A tyrosine flanked by acidic side chains marks one end of this site on a tetratricopeptide repeat protein from Psychrobacter, and a largely hydrophobic helical surface forms the other. The binder is a three-helix minibinder of 65 residues. Nothing here is measured: structures and binding effects are all computational predictions.

Target: MSTNHPIKYIISNKISMYQKNITPLIQSLLIATMLSSSLITSACSAESSNTPILSNQSTPTEIYKLGLAYYEGDSVPEDDDKAFKLFQKAADQGYAPAKHYLGIMYYEGIGVDQDYHKAFEWVQ

Starting binder: SLEAARRDFERSRSLHDYVRRVEANGDESVDDVIREIRRRAAGLSPESAPAVLRRQVNRVRRAAA

Here is the predicted structure of the unmutated complex.
């Protein structure tokens, strides 16, 4: 009868928060994805940035996929500013799927100030 | 094609609107919401569906935990 119920609730809440970050099955899938992208690791560790690196020769598809990685936060920490810039670069090079995400980002105000006019303009 | 991107935009916009409404109400179960997100994401192009699905499912699961 000496146990304290409030302490149990506090511990339960903290465990729930920490276990979101320690779900090993989901984490192992993310790590496997990073390993498959490590085919480009020579550019990652030796280049000017620790993030996946674009070059002047990067295709719009490669730029778009890097934007997706930042948008999802799957293989790199989520970064809406980088995702927006990469999607814009891919869309400027004519890669239509990137325009879908630009539209959504302007419509929702993700990574950029909300602007419905630009959202619809990008998908026209 | 640009037409495909426009269709994906409209469907993604509708899905974002749906999730925002559910978060505001809080009535539906997480499992029902995720099932509906998966159903709507299936209408997106193969190019867009995985990313849109993952972002919305993760959003809902984090809000529910």
């Amino acid at each position: 009868m000496s146990t304290n119920h409030p302490i149990k609730y506090i511990i339960s809440n903290k465990i729930s928060m920490y276990q979101k970050n320690i779900t090993p099955l989901i984490q192992s899938l993310l790590i496997a994805t990073m390993l498959s992208s490590s085919l480009i690791t020579s550019a990652c560790s030796a280049e000017s940035s620790n993030t996946p690196i674009l070059s002047n020769q990067s295709t719009p598809t490669e730029i778009y996929k890097l934007g997706l990685a930042y948008y999802e936060g799957d293989s790199v920490p989520e970064d809406d500013d980088k995702a927006f810039k990469l999607f814009q670069k891919a869309a400027d090079q004519g890669y239509a799927p990137a325009k879908h995400y630009l539209g959504i980002m302007y419509y929702e105000g993700i990574g950029v100030d909300q602007d419905y006019h630009k959202a619809f303009e990008w998908v026209q | 094609s640009l037409e495909a991107a426009r269709r994906d935009f409209e469907r993604s916009r509708s899905l974002h609107d749906y999730v925002r409404r559910v978060e505001a109400n809080g009535d539906e179960s997480v499992d029902d919401v995720i099932r509906e997100i998966r159903r709507r994401a299936a209408g997106l192009s193969p190019e867009s569906a995985p990313a849109v699905l993952r972002r919305q499912v993760n959003r809902v699961r984090r809000a529910a935990a």

Substitutions are always in the binder, and each candidate is built from and compared with the best design so far.

## Candidate 1: H16N

H16, in the binder's first helix, packs against target I104 and E108. What H16N does to predicted binding is strengthen it greatly, and it is carried forward. N16 only grazes target E108 and the binder shifts: F9 reaches target Y107, R6 reaches target F120, and D8 replaces S12 in hydrogen bonding to target H100. The smaller side chain probably lets the helix settle better.

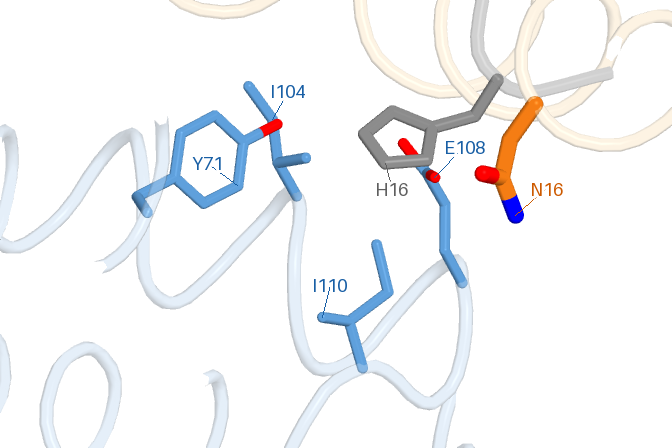
H16N near target I104 and E108, with the old side chain gray, the new one orange and target residues blue. Here and below, any dashes link polar atoms that lie close in one sampled model; only those that persist from model to model count as bonds in the text.

## Candidate 2: F9M

F9, in the first helix, lies against target G103, I104, Y107, A119, F120 and V123. With F9M, predicted affinity worsens. Methionine loses target A119 and V123, suggesting that a flexible chain fills this hollow less well than a broad ring.

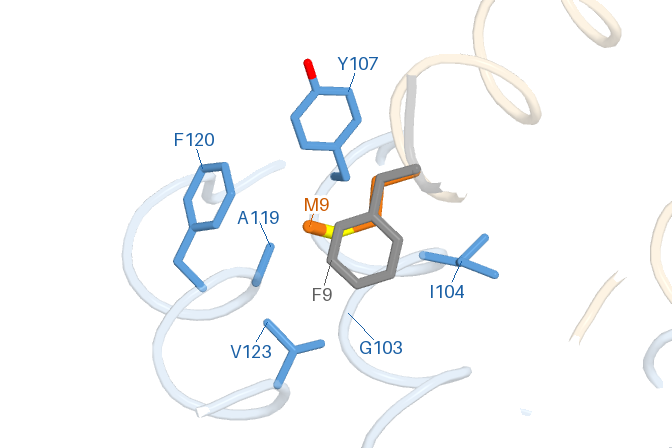
F9M among target G103, I104, Y107, A119, F120 and V123.

## Candidate 3: S48A/A49F

In the third helix, S48 makes a backbone hydrogen bond with target Y101, while A49 has no steady contact. The modelled effect of S48A/A49F on binding is strongly negative. No reliable pose emerges. Losing the serine hydroxyl or adding a bulky ring could each disturb the start of this helix.

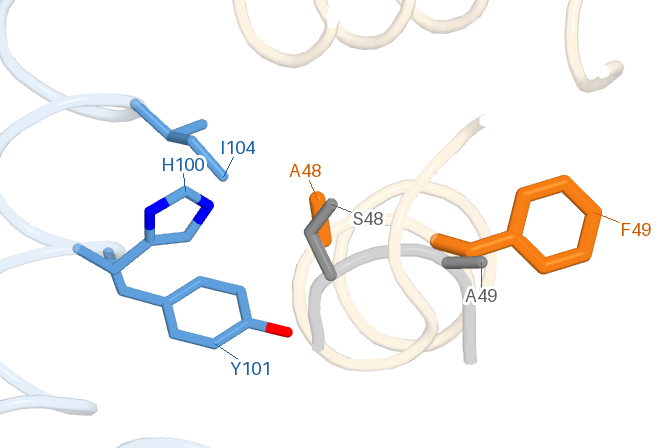
S48A/A49F overlaid on the earlier pose, near target H100, Y101 and I104.

## Candidate 4: R54H

R54, in the third helix, packs against target E72 and forms a salt bridge with it. What R54H does to predicted binding is weaken it severely. The binder cannot be placed with confidence. Histidine is shorter and mostly uncharged, so it probably cannot sustain the bridge.

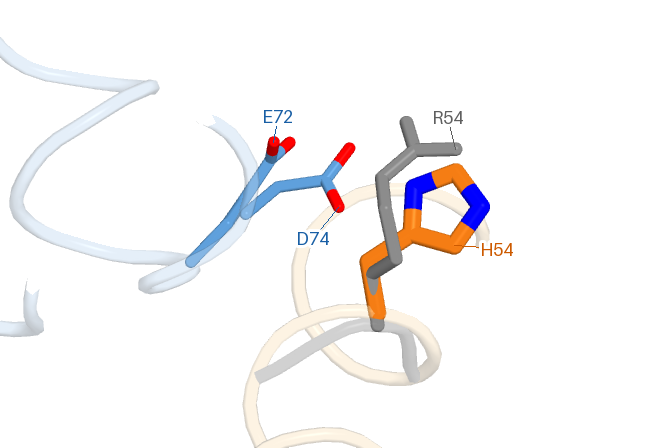
R54H overlaid on the earlier pose, near target E72 and D74.

## Candidate 5: R55K/A64E

R55 hydrogen bonds to the backbone of target Y71, packs on target Y71 and I110, and forms salt bridges with target E78 and D80. A64, near the binder's end, has no steady contact. With R55K/A64E, computed affinity drops sharply. K55 keeps the polar bonds but trades target I110 for E72, and E64 stays unengaged. V52 loses target Y71 and R59 loses target E78. Either substitution could be responsible.

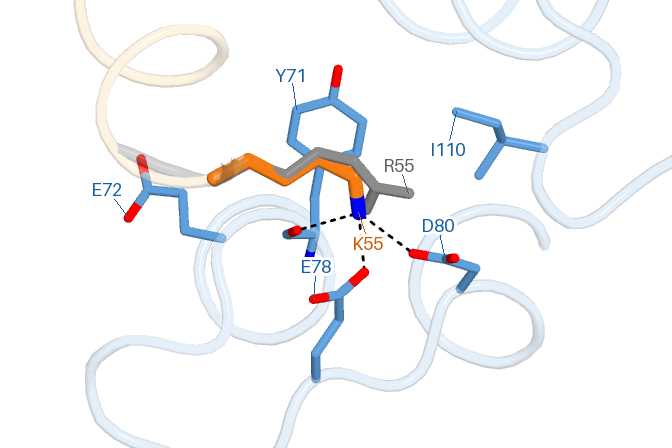
R55K among target Y71, E72, E78, D80 and I110.

## Candidate 6: A24L/V52D

A24, in the first helix, makes no lasting contact, while V52, in the third, rests on target Y71. The predicted effect of A24L/V52D is strongly negative. The model finds no dependable pose. Burying a carboxylate against a ring near acidic residues is a plausible cause, though A24L may contribute.

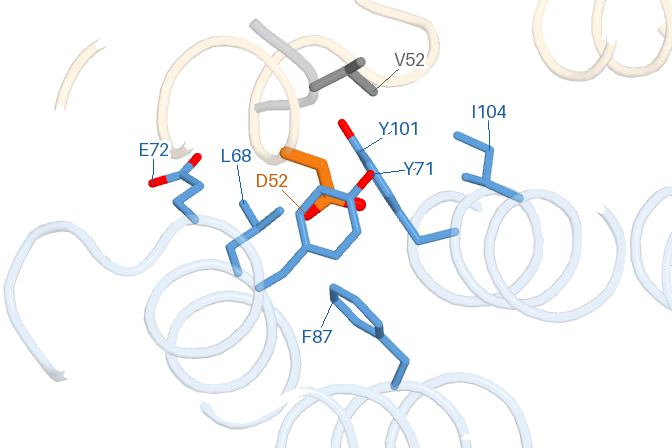
V52D overlaid on the earlier pose, near target L68, Y71, E72 and Y101.

## Candidate 7: L2V/R6L

At the start of the first helix, L2 touches target Q124 and R6 touches target F120. What L2V/R6L does to predicted binding is leave it about as is, and the pair is not kept. V2 adds target F120 and V123, and L6 still meets F120, but F9 loses that ring. Packing seems to be redistributed without net gain.

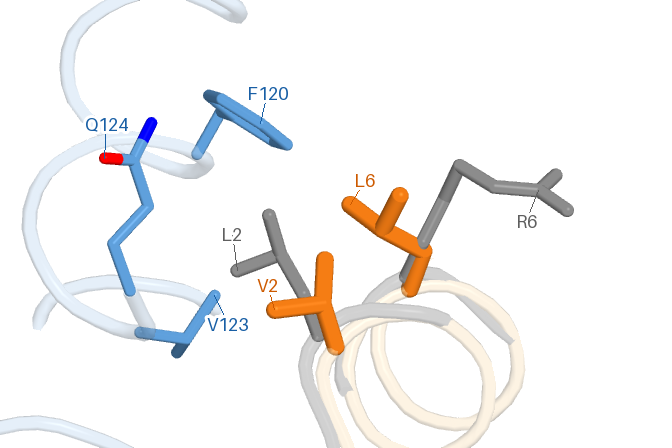
L2V/R6L beside target F120, V123 and Q124.

## Candidate 8: R13K/N58V

R13, in the first helix, packs on target Y107 and E108, with a hydrogen bond to target Y116 and a backbone one with E108. N58, in the third, hydrogen bonds to the backbone of target E72. With R13K/N58V, expected affinity is much worse. The pose becomes uncertain. Lysine lacks arginine's reach and valine's side chain cannot hydrogen bond, so either may matter.

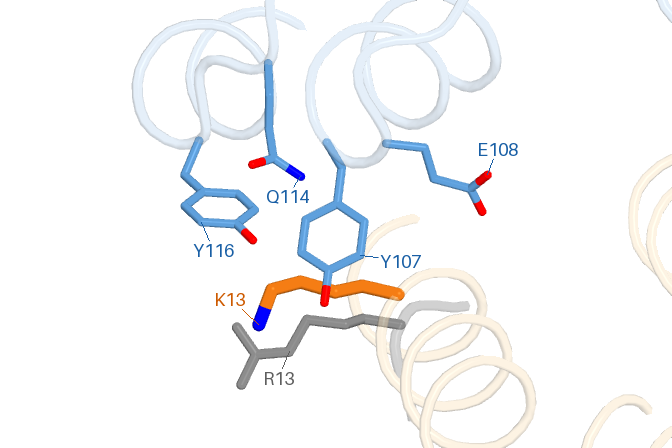
R13K near target Y107, E108, Q114 and Y116.

## Candidate 9: F9L/N58R

F9 fills the hollow between target I104 and F120, and N58 bonds to the backbone of target E72. The computed effect of F9L/N58R on binding is strongly negative. L9 keeps the same neighbours, and R58 swaps the backbone bond for salt bridges with target E72 and D74. However, V52 loses target Y71 and R59 loses target E78. The new bridges apparently do not offset a poorer fit, whichever substitution causes it.

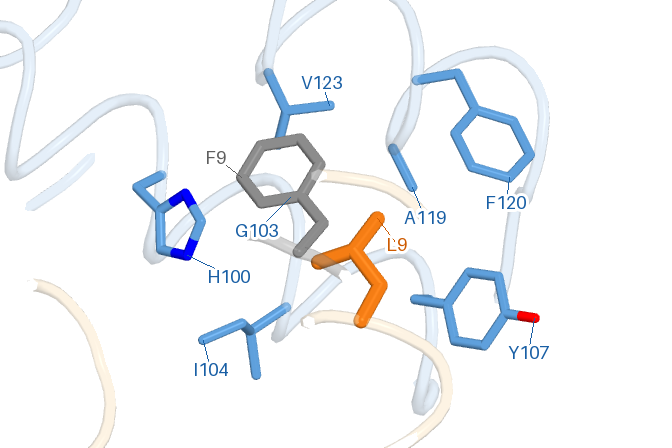
F9L among target G103, I104, Y107, A119, F120 and V123.

## Candidate 10: R59Y

R59, late in the third helix, lies against target E78. What R59Y does to modelled binding is weaken it greatly. Tyrosine finds no steady partner, while R13 loses its bond to target Y116 and V52 leaves target Y71. A positive charge probably suits this acidic loop better than a ring.

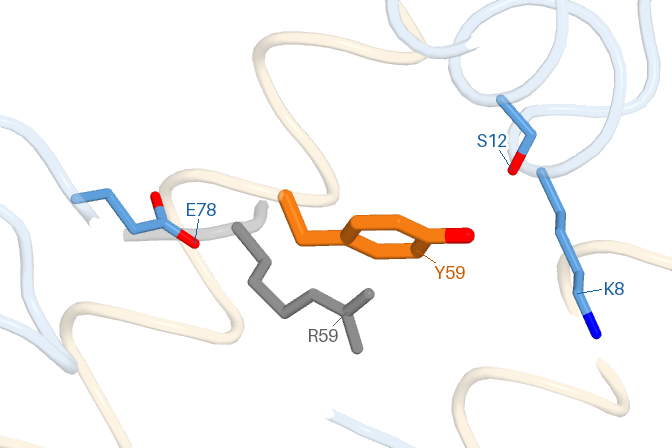
R59Y near target K8, S12 and E78.

## Candidate 11: A51S/V52I

In the third helix, A51 packs on target Y71, E72 and Y101, and V52 on target Y71. With A51S/V52I, predicted affinity improves, and both substitutions are carried forward. S51 gives up the tyrosines but hydrogen bonds to target E72, and I52 stays on target Y71. E47 loses a backbone bond with target Y101. The added hydroxyl, the larger hydrophobic side chain or both may explain the gain.

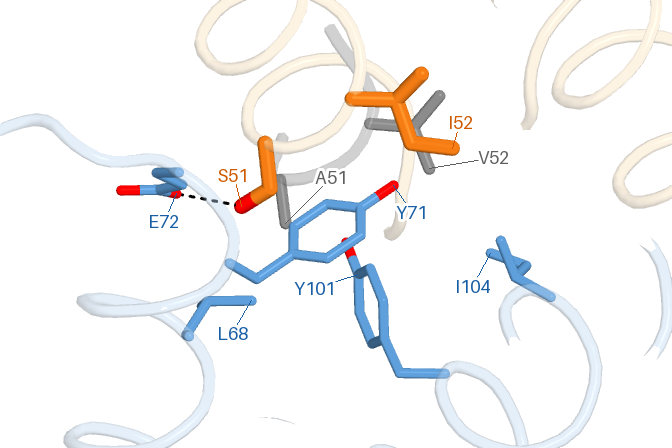
A51S/V52I near target L68, Y71, E72, Y101 and I104.

## Candidate 12: A42G

A42, in the second helix, has no steady target contact. The predicted effect of A42G is neutral, and it is not kept. Glycine makes no contact either, consistent with a position outside the interface.

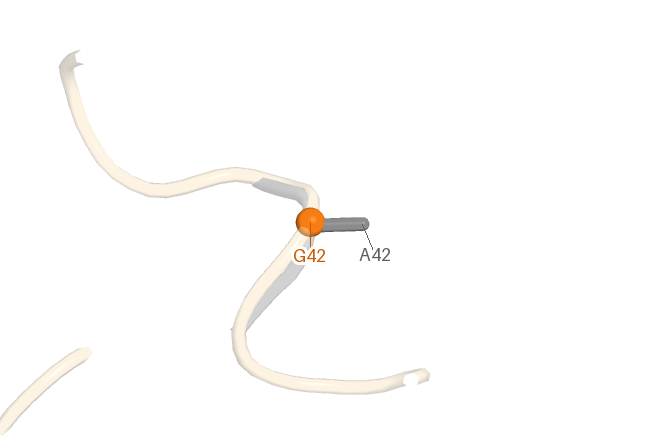
A42G, with no target residue close enough to draw.

## Candidate 13: D31E/Q56F

Neither D31, in the second helix, nor Q56, in the third, holds a contact with the target. What D31E/Q56F does to computed binding is weaken it sharply. Both new residues remain unengaged, yet the binder shifts, gaining some hydrogen bonds while E10 loses target Y107 and S12 loses target E108. The cause is presumably indirect.

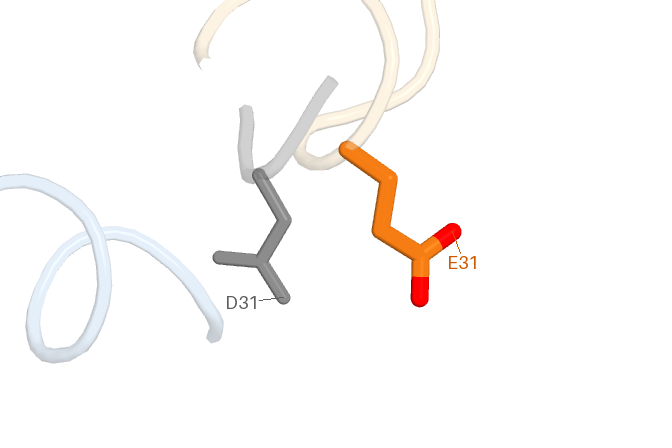
D31E, with the old binder overlaid on the new pose and no target residue close enough to draw.

## Candidate 14: S14A/D31E

S14, in the first helix, lacks a steady target contact, as does D31. With S14A/D31E, predicted affinity is roughly maintained, and the pair is not kept. Neither new residue engages the target, which likely explains the tolerance.

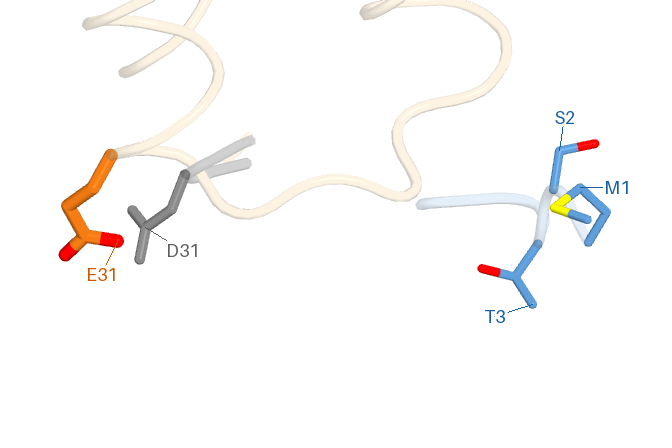
D31E near target M1, S2 and T3.

## Candidate 15: D31E

Here D31, outside the interface, changes alone. The modelled effect of D31E is neutral, and it is not kept. E31 retains the charge and gains no partner. This points to Q56F as the likely cause of the loss in candidate 13, perhaps by disturbing how the binder's helices pack.

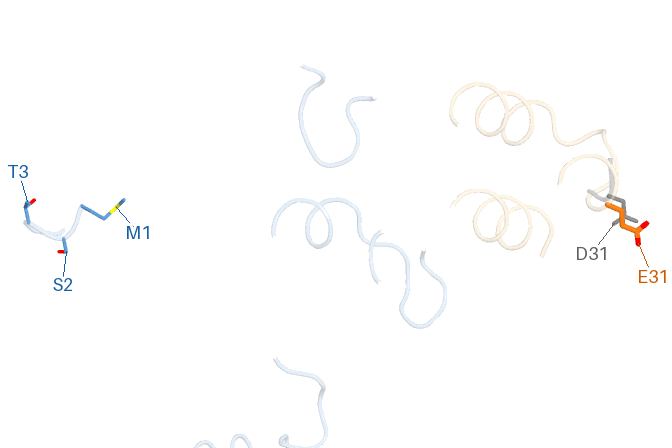
D31E alone, near target M1, S2 and T3.

## Candidate 16: S29V/R59I

S29 sits in a binder loop without steady contact, and R59 touches target E78. What S29V/R59I does to expected binding is weaken it greatly. Neither replacement holds the target, and the pose moves. As with R59Y, losing the charge beside target E78 may be costly, though S29V is not tested separately.

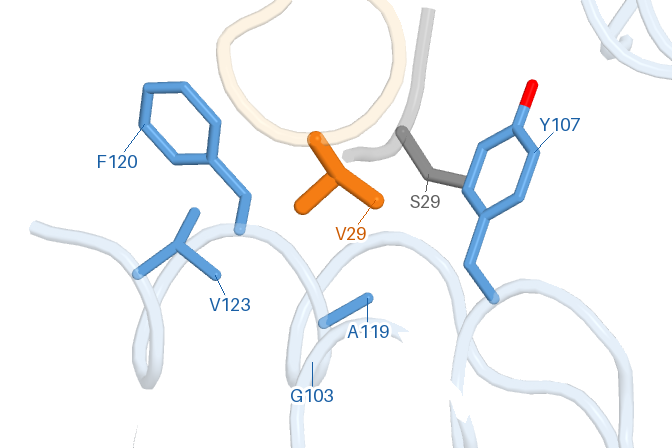
S29V, with target G103, Y107, A119, F120 and V123 drawn.

## Candidate 17: E23L/R55K

E23, in the first helix, has no steady partner, while R55 contacts target Y71, E72, E78, D80 and I110. With E23L/R55K, predicted affinity is about the same, and the pair is not kept. K55 retains its hydrogen bond and salt bridges but loses packing on target E72 and I110. L23 reaches target I11 and V30 reaches target I7. Lysine may be adequate here, unlike in candidate 5, or the new packing may mask its cost.

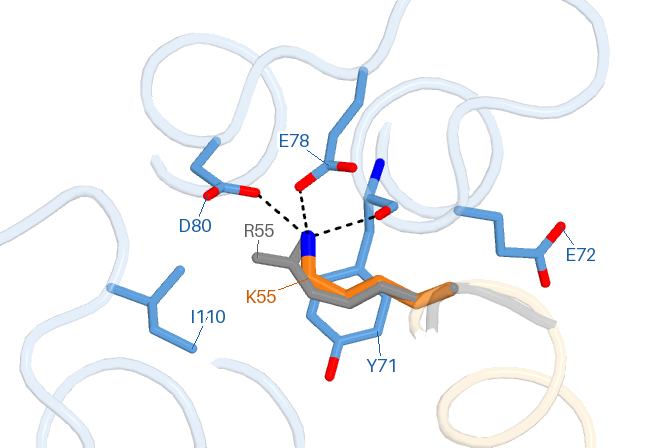
R55K beside target Y71, E72, E78, D80 and I110.

## Candidate 18: N25R

N25, at the end of the first helix, has no steady target contact. The computed effect of N25R is neutral, and it is not kept. Arginine finds no partner, so its charge seems to add little here.

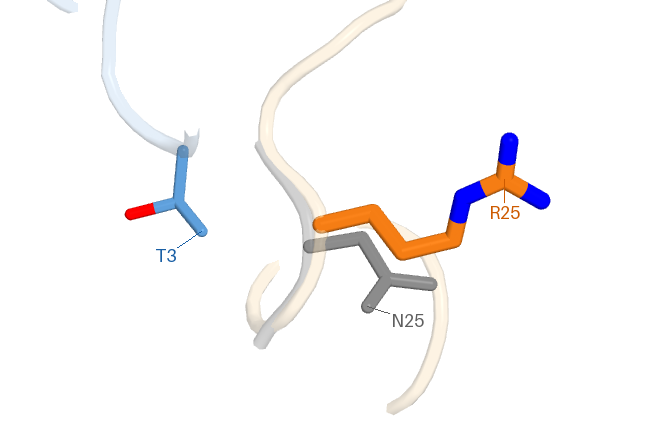
N25R near target T3.

## What the target wants

The best design overall is candidate 11, carrying H16N/A51S/V52I. It has a confidently modelled interface and is predicted to bind far better than the start.

Final binder: SLEAARRDFERSRSLNDYVRRVEANGDESVDDVIREIRRRAAGLSPESAPSILRRQVNRVRRAAA

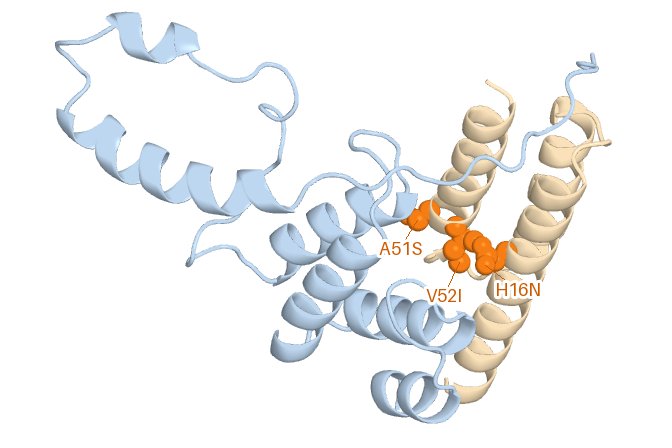
The final complex, with the target pale blue, the binder pale orange and side chains that differ from the start as orange spheres.

On the binder's first helix, the predictions favor phenylalanine at 9, filling the hollow lined by target I104, Y107, F120 and V123, and the compact asparagine over histidine at 16. R13 spans target Y107, E108 and Y116 and appears worth keeping. Positions 2 and 6 tolerate valine and leucine together.

On the third helix, they favor positive charge facing the acidic patch: R54 for target E72, R55 for target E78 and D80, and R59 beside E78. Serine at 51 paired with isoleucine at 52 suits target E72 and Y71, and both candidates that replace the hydrogen-bonding N58 fare poorly.

The predictions argue against methionine at 9 and against removing the charge at 54 or 59. Less certainly, they disfavor an acid at 52 and bulky rings at 49 or 56, even though those last positions make no steady contact with the target.